Mutating a minibinder against an archaeal nuclease domain

The target is the Phage-Barnase-EndoU-ColicinE5/D-RelE like nuclease 2 domain-containing protein of a Candidatus Aenigmatarchaeota archaeon, possibly just one domain of it: MHLFKDKFGRNIRLTEERLQHIITDHPELLKPTGKIEETLMFPSIVIKSEDDPYVWLYYRPYKVFTRQKSFLLVIVKISNGEGFAITAFFVKNLQKGEVVWKA

The starting design is a helical minibinder of 65 residues: QDAEQLLQRAYMLVDTLEFSEDNPEAKKRLRKLKKFLKKKKSGKKSKKIYKKILKVLSKYSKKLQ

This is the structural model for those sequences.
């Protein structure tokens, strides 16, 4: 079990099962635990999903060898002032939604 | 939105729904769709297909809320 603080001071849980899911589905994400922690604490933008307002999308830019995908997206389900990390992977673009924080 | 953006949104949505779904048969169907979308990340892209998938997934998501 990994426990991280997000930008808003909330505790975000990352289970070993979710970490293994991320590693299996997104092997291109090197050093996933460290990048997930950085993205939760120091996002460039945080968006509430249009599909579920309790799903929060944390984006942080990372340099990649190519310029195909430039943001790490960490997807968190918020409940009772706490969060659960569902998954993480690199994306090119921000999803539409309510911007709740921007650097 | 181009086909890449629609595919990424569809993948994110199906992954989130599969995590939230309690019914094992529904989870299995969502896993199959996720595998299909992951395969398409490295293949040909179809904007029309992804729009249809997103419409179904968005409607399904509202039922689970």
């Amino acid at each position: 079990m990994h426990l991280f603080k997000d930008k808003f001071g909330r505790n975000i849980r990352l289970t070993e099962e979710r970490l293994q899911h991320i590693i299996t589905d997104h092997p291109e994400l090197l050093k996933p635990t460290g990048k997930i922690e950085e993205t939760l604490m120091f996002p460039s933008i945080v968006i509430k999903s249009e599909d579920d307002p309790y799903v929060w999308l944390y984006y942080r830019p990372y340099k990649v060898f190519t310029r195909q995908k430039s943001f790490l997206l960490v997807i968190v389900k918020i409940s009772n002032g706490e969060g659960f990390a569902i998954t993480a992977f690199f994306v090119k673009n921000l999803q539409k939604g309510e911007v709740v924080w921007k650097a | 939105q181009d086909a890449e953006q629609l595919l990424q949104r569809a993948y994110m949505l199906v992954d989130t729904l599969e995590f939230s779904e309690d019914n094992p048969e529904a989870k299995k169907r969502l896993r199959k769709l996720k595998k299909f979308l992951k395969k398409k990340k490295s293949g040909k892209k179809s904007k029309k297909i992804y729009k249809k998938i997103l419409k179904v997934l968005s409607k399904y998501s509202k039922k689970l809320q």

The site on the target centres on strands bearing Val55, Leu57, Leu73, Ile75, Phe84, Ile86, Thr87, Phe89 and Val91, a largely hydrophobic surface. Around it lie Arg18, His21, Asp25 and His26, an acidic loop from Glu50 to Asp52, and a polar loop from Lys92 to Lys96. The binder lays its first helix across this surface, while its second helix approaches Asp25 and its third approaches Asp51.

All structures here are computed, and so is every verdict on whether binding goes up, goes down or holds steady; nothing is measured. Each trial mutates the template, meaning the best design so far, and is compared with it.

1. What does K34I do to the binder's second helix, where Lys34 forms a salt bridge with the target's Asp25? The design ranks worse and is set aside. No reliable model of the complex emerges, so the new contacts are unknown. Isoleucine cannot pair with a carboxylate, and the lost salt bridge is a plausible cause.

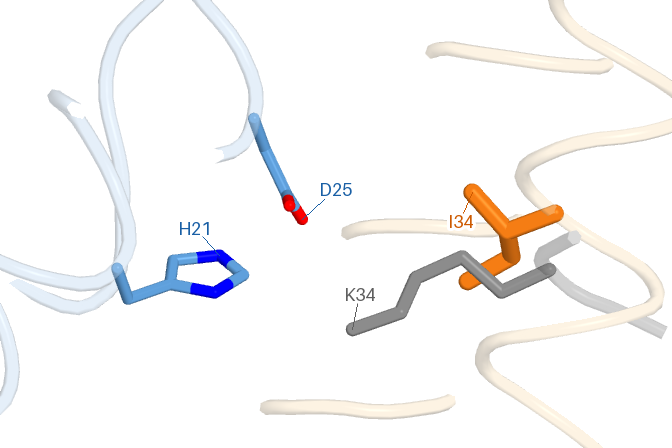
K34I is shown near His21 and Asp25, with the old side chain gray, the new one orange and the target's residues blue. Throughout, dashed lines are the polar contacts of just the one model drawn; the description keeps to bonds found in a majority of the models.

2. How does R9T fare, given that Arg9 in the first helix pairs with the target's Asp51 and rests against its Gln95? Predicted affinity falls, and Arg9 stays. The binder's placement is too uncertain to read contacts from, but a short, neutral threonine presumably lacks both the reach and the charge to engage the acidic loop.

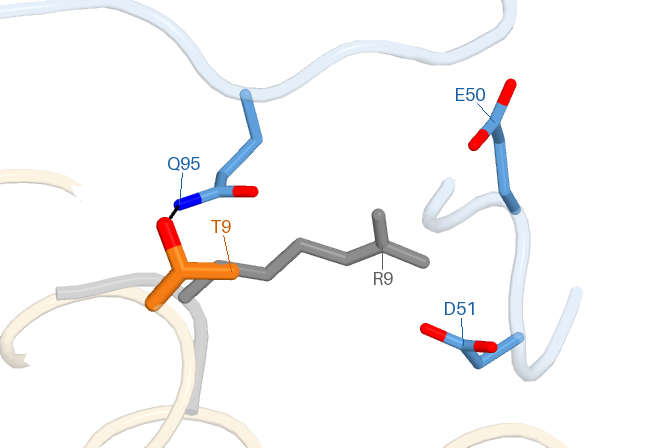
R9T is shown with the target's Glu50, Asp51 and Gln95.

3. What follows from S61L, at a third-helix serine that hydrogen-bonds to the backbone of the target's Asp51? The mutation is predicted to be tolerated, and the template is unchanged. Leucine leans against Asp51 instead. Elsewhere, the binder's Gln5 trades contact with Asn93 for a backbone hydrogen bond to Gln95, while Tyr11 loses its bond to Asp25 and Met12 its contact with Gln95. The serine's hydrogen bond appears replaceable.

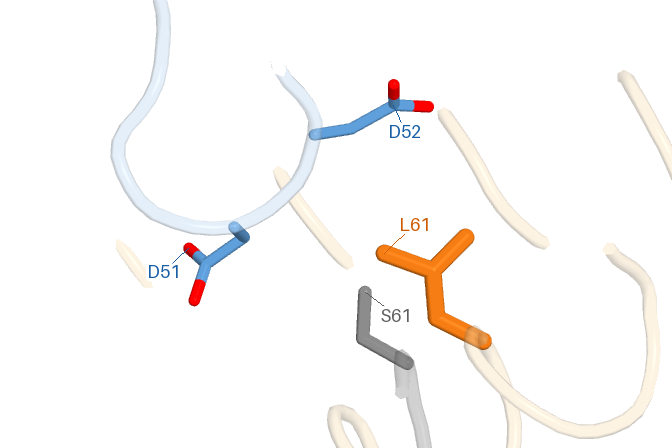
S61L is shown beside the target's Asp51 and Asp52.

4. Nearby, Ser58 only grazes the target's Asp51, so what comes of S58Y? This is a poorer predicted binder and is not kept. It yields no dependable bound structure. A rigid aromatic ring may be hard to fit beside the acidic loop, though there are no contacts to confirm that.

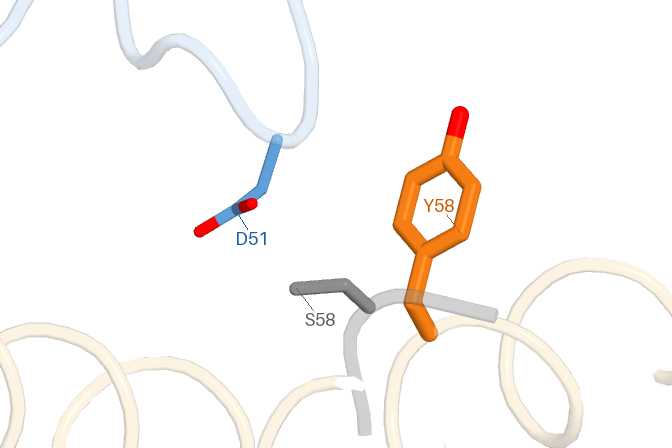
S58Y is shown next to the target's Asp51.

5. What is the effect of Q8E in the first helix, where Gln8 lies against the target's Val91? It is a predicted gain, and this design becomes the template. Glu8 keeps the Val91 contact, adds one with Lys92, and hydrogen-bonds to the backbone of Lys92 and Asn93 as well as to the Asn93 side chain. A carboxylate is a good acceptor for a loop's amide groups, and the neighbouring lysine suits its charge. These additions seem to outweigh the loss of the bond between the binder's Tyr11 and Asp25.

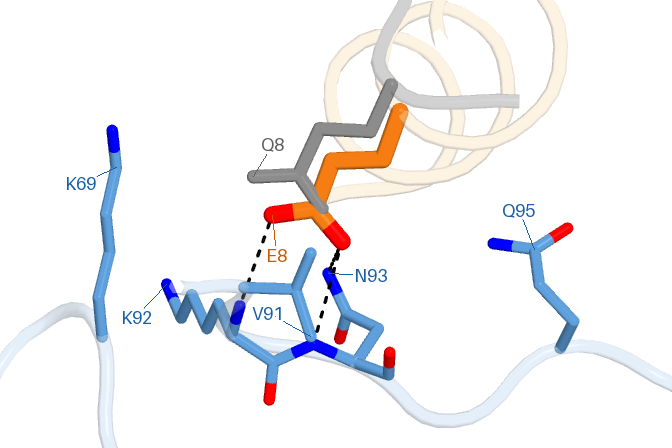
Q8E is shown with the target's Lys69, Val91, Lys92, Asn93 and Gln95.

6. In this template, the binder's Asp15 hydrogen-bonds to the target's His21 and Thr87 and sits near the like-charged Asp25; what happens with D15E? Predicted affinity rises sharply, and the mutation joins Q8E in the template. Glu15 bonds to both His21 and His26, still touching Thr87 though no longer bonded to it, and the binder's Thr16 now meets Ile75. Asp25 remains close, so the benefit probably comes from the extra methylene letting the acid span both histidines, rather than from relief of repulsion.

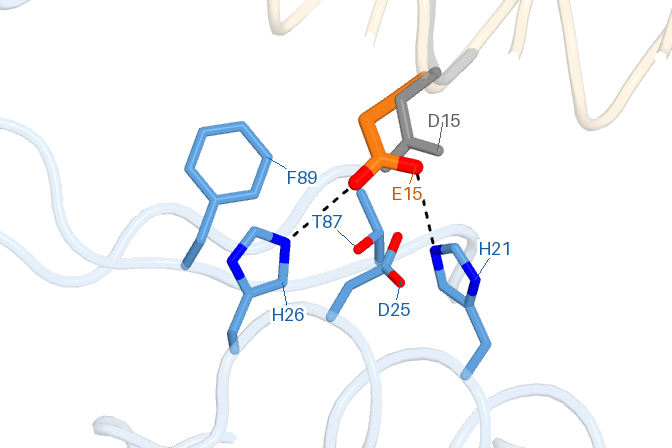
D15E is shown among the target's His21, Asp25, His26, Thr87 and Phe89.

7. What does E8V make of the position where Glu8 touches the target's Val91 and bonds to Lys92 and Asn93? The result ranks worse, so glutamate remains. Valine finds Phe89, Val91 and Gln95 but has no polar group to offer the loop. The binder's Glu4 and Gln5 pick up hydrogen bonds there, yet Glu4 loses its salt bridge with Lys92 and Glu15 its bond to His26. Hydrophobic contact evidently does not make up for the glutamate's network.

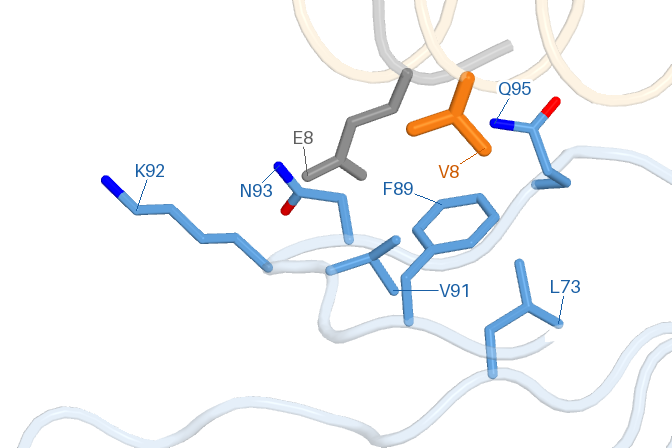
E8V is shown with the target's Phe89, Val91, Lys92, Asn93 and Gln95.

8. Ser58 now hydrogen-bonds to the target's Asp51, so how does S58R compare? Predicted affinity is about level, and the template keeps serine. Arg58 makes a salt bridge with Asp51, and the binder's Arg9 adds one with Glu50. Exposed ion pairs often give little net benefit because both partners must shed water, which may apply here. Since arginine is accepted, size alone does not explain the earlier result with tyrosine.

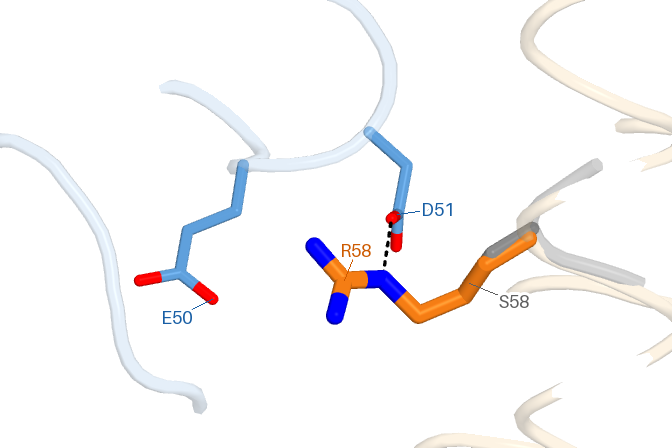
S58R is shown facing the target's Glu50 and Asp51.

9. What about M12L together with K40Y, when Met12 nestles against the target's Leu57, Ile75 and Gln95 and Lys40 has no lasting contact? The pair is predicted to be damaging and is dropped. Leu12 retains Leu57 and Ile75 but misses Gln95, and Tyr40 stays clear of the target. The binder's Glu15 also loses His26, and Thr16 loses Ile75. Leucine may fit this patch less well, but an indirect effect of Tyr40 cannot be excluded.

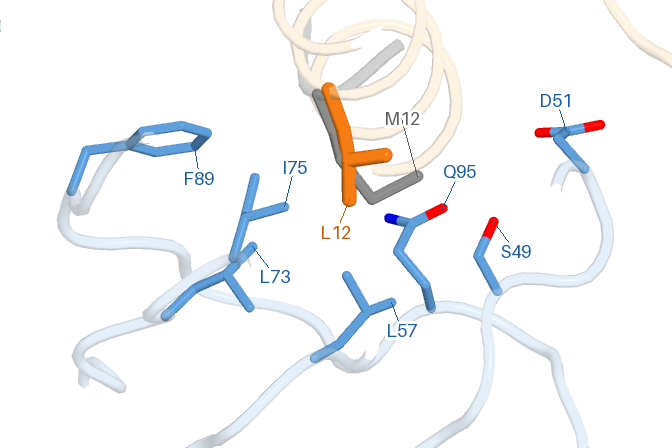
M12L is shown with the target's Leu57, Leu73, Ile75, Phe89 and Gln95.

10. How do D2S and F19Y combine, with Asp2 making no persistent contact and Phe19 sitting against the target's Arg18, Phe84 and Ile86? They rank about the same as the template and are not carried forward. Ser2 remains free, Tyr19 keeps Arg18 and Ile86 without Phe84, and the binder's Glu4 gains a hydrogen bond to Asn93. Either aromatic ring seems workable at this end of the site.

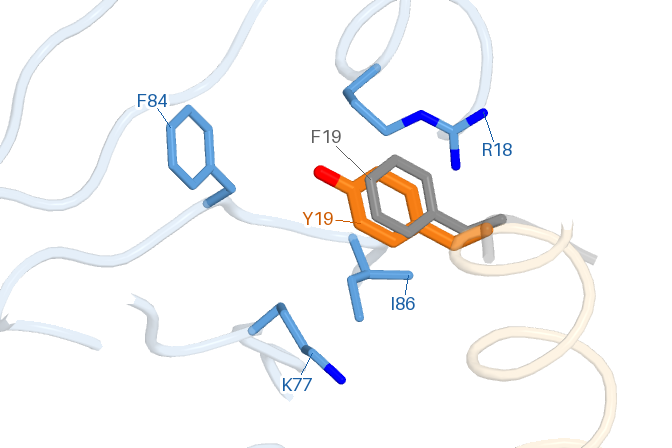
F19Y is shown with the target's Arg18, Lys77, Phe84 and Ile86.

11. What if M12I accompanies S61L, altering both the methionine on the target's Leu57, Ile75 and Gln95 and the serine bonded to the Asp51 backbone? The combination is predicted to be tolerated, leaving the template as it is. Ile12 gives up Leu57, keeps Ile75 and Gln95, and reaches Leu73 and Phe89. Leu61 again touches Asp51, while the binder's Gln65 leaves the acidic loop and Thr16 leaves Ile75. With S61L already neutral alone in an earlier template, isoleucine probably just exchanges one set of hydrophobic contacts for a comparable one.

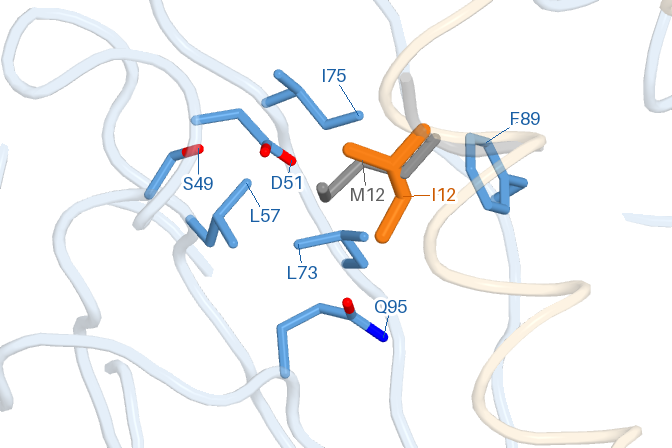
M12I is shown with the target's Leu57, Leu73, Ile75, Phe89 and Gln95.

12. What does E8R do in place of the glutamate that bonds to the target's Lys92 and Asn93? It brings a large predicted loss and is discarded. Arg8 merely brushes Val91, and the binder's Glu4 and Gln5 lose contacts with the same loop. Glu15 loses His26 too, although Tyr11 and Thr16 gain contacts. Arginine donates hydrogen bonds where the loop appears to need an acceptor, and its positive charge is probably unwelcome near Lys92.

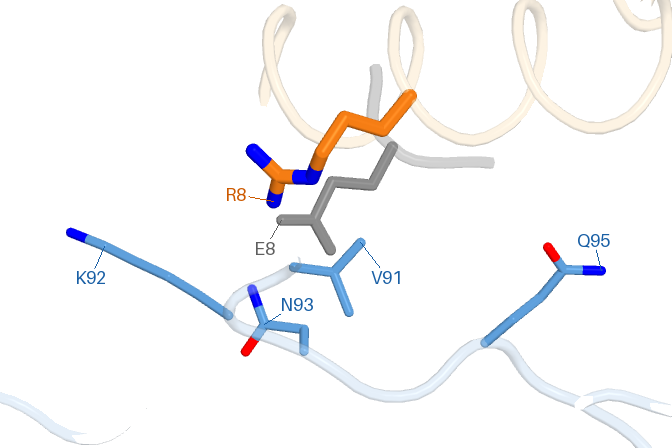
E8R is shown beside the target's Val91, Lys92, Asn93 and Gln95.

13. How does the binder respond to E8D with S61K, which replace Glu8 at the target's Lys92 and Asn93 and Ser61 at its Asp51 backbone? It ranks far worse, and neither mutation is kept. Asp8 touches only Val91. Lys61 preserves the backbone bond, but the binder's Gln65 leaves the acidic loop and Thr16 leaves Ile75. Aspartate is probably too short to reach Lys92 and Asn93, suggesting that charge alone is insufficient, though Lys61 may share the blame.

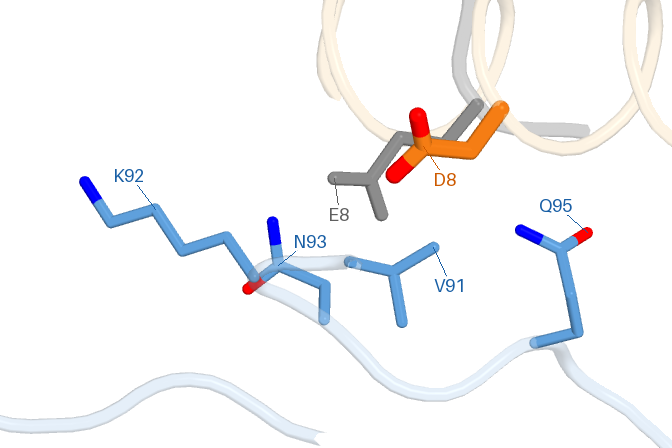
E8D is shown beside the target's Val91, Lys92, Asn93 and Gln95.

14. What results from Y11E and E15L, where Tyr11 lies against the target's His26 and Phe89 and Glu15 bonds to His21 and His26? Predicted affinity falls steeply, and the template stands. Glu11 holds no stable contact, and Leu15 only skims Ile86, Thr87 and Phe89. The binder's Glu4 and Gln5 also come away from Lys92 and Asn93. Removing the like charge near Asp25 does not rescue the design. The lost aromatic contact and the lost histidine bonds could both matter, and this trial cannot separate them.

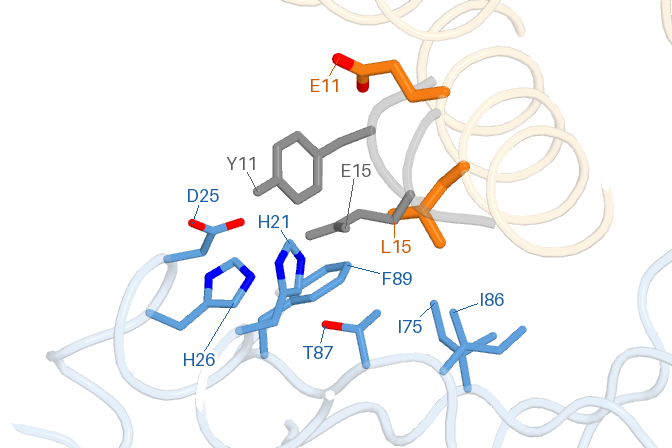
Y11E and E15L are shown with the target's His21, Asp25, His26, Ile86, Thr87 and Phe89.

15. Where do L13N and K34N lead, given that Leu13 touches the target's Asp51 and Lys34 pairs with its Asp25? They make a much poorer predicted binder and are left behind. Asn13 gains a hydrogen bond to Asp51, but Asn34 hardly reaches Asp25. The binder's Glu8 loses part of its hold on Asn93, and Glu15 loses His26. The missing salt bridge is a likely contributor, consistent with K34I, although Asn13 is never tested alone.

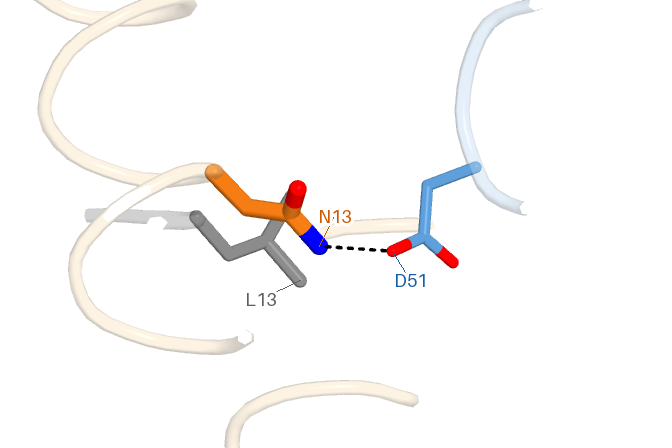
L13N is shown next to the target's Asp51.

16. What do Q5Y and T16V bring to the first helix, where Gln5 touches the target's Asn93 and Thr16 its Ile75? Together they are predicted to be advantageous, and both enter the template. Tyr5 lies along Asn93 and Gln95 and hydrogen-bonds to the backbone of Lys96. Val16 contacts Val55 and Ile86, while the binder's Ser61 lets go of the Asp51 backbone. Tyrosine offers the loop a broad ring and a hydroxyl, and valine replaces threonine's hydroxyl with a methyl in hydrophobic surroundings. Either or both could account for the gain.

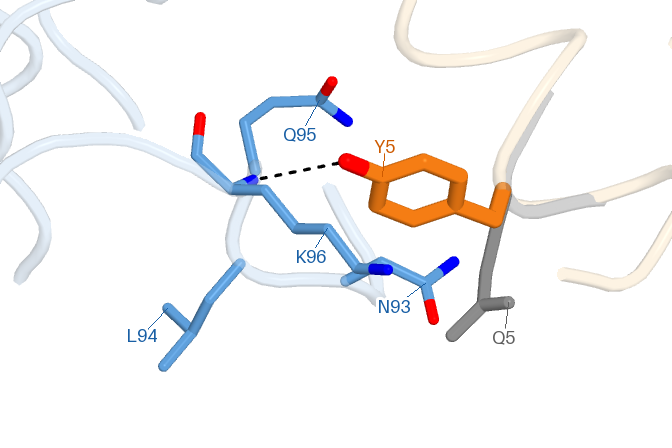
Q5Y is shown with the target's Asn93, Leu94, Gln95 and Lys96.

The best design overall carries Q5Y, Q8E, D15E and T16V, ranks far better than the start, and has a confidently predicted interface: QDAEYLLERAYMLVEVLEFSEDNPEAKKRLRKLKKFLKKKKSGKKSKKIYKKILKVLSKYSKKLQ

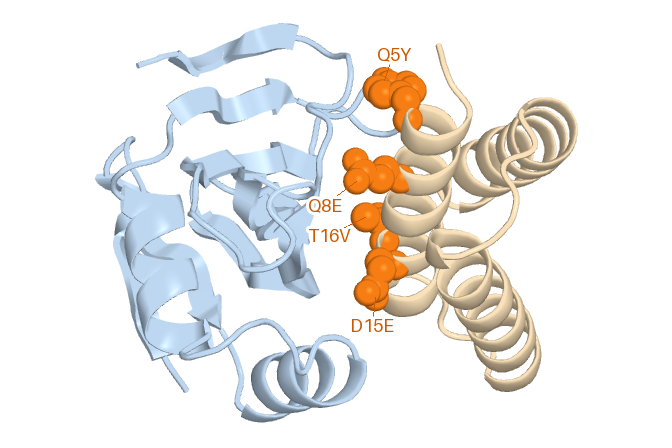
The whole final complex is shown with the target pale blue, the binder pale orange and the side chains that differ from the start as orange spheres.

For this target, the predictions favor a helix with a hydrophobic centre and two well-placed glutamates. Binder position 8 wants an acid long enough to bond to the target's Lys92 and Asn93, and position 15 one long enough to span His21 and His26. Against the strands, they favor methionine or isoleucine at 12 and an aromatic ring at 19, with valine at 16 and tyrosine at 5 supported as a pair. Arg9 and Lys34 are worth keeping for their salt bridges to the target's acids, as is Tyr11, on less direct evidence.

The predictions discourage valine or arginine at 8, tyrosine at 58 and loss of the positive charge at 9 or 34. Aspartate at 8, leucine at 12 or 15, glutamate at 11 and asparagine at 13 are also suspect, though each appears only alongside another mutation. Extra contact between the third helix and Asp51 brings no predicted benefit in these trials, and the gains all come from the first helix.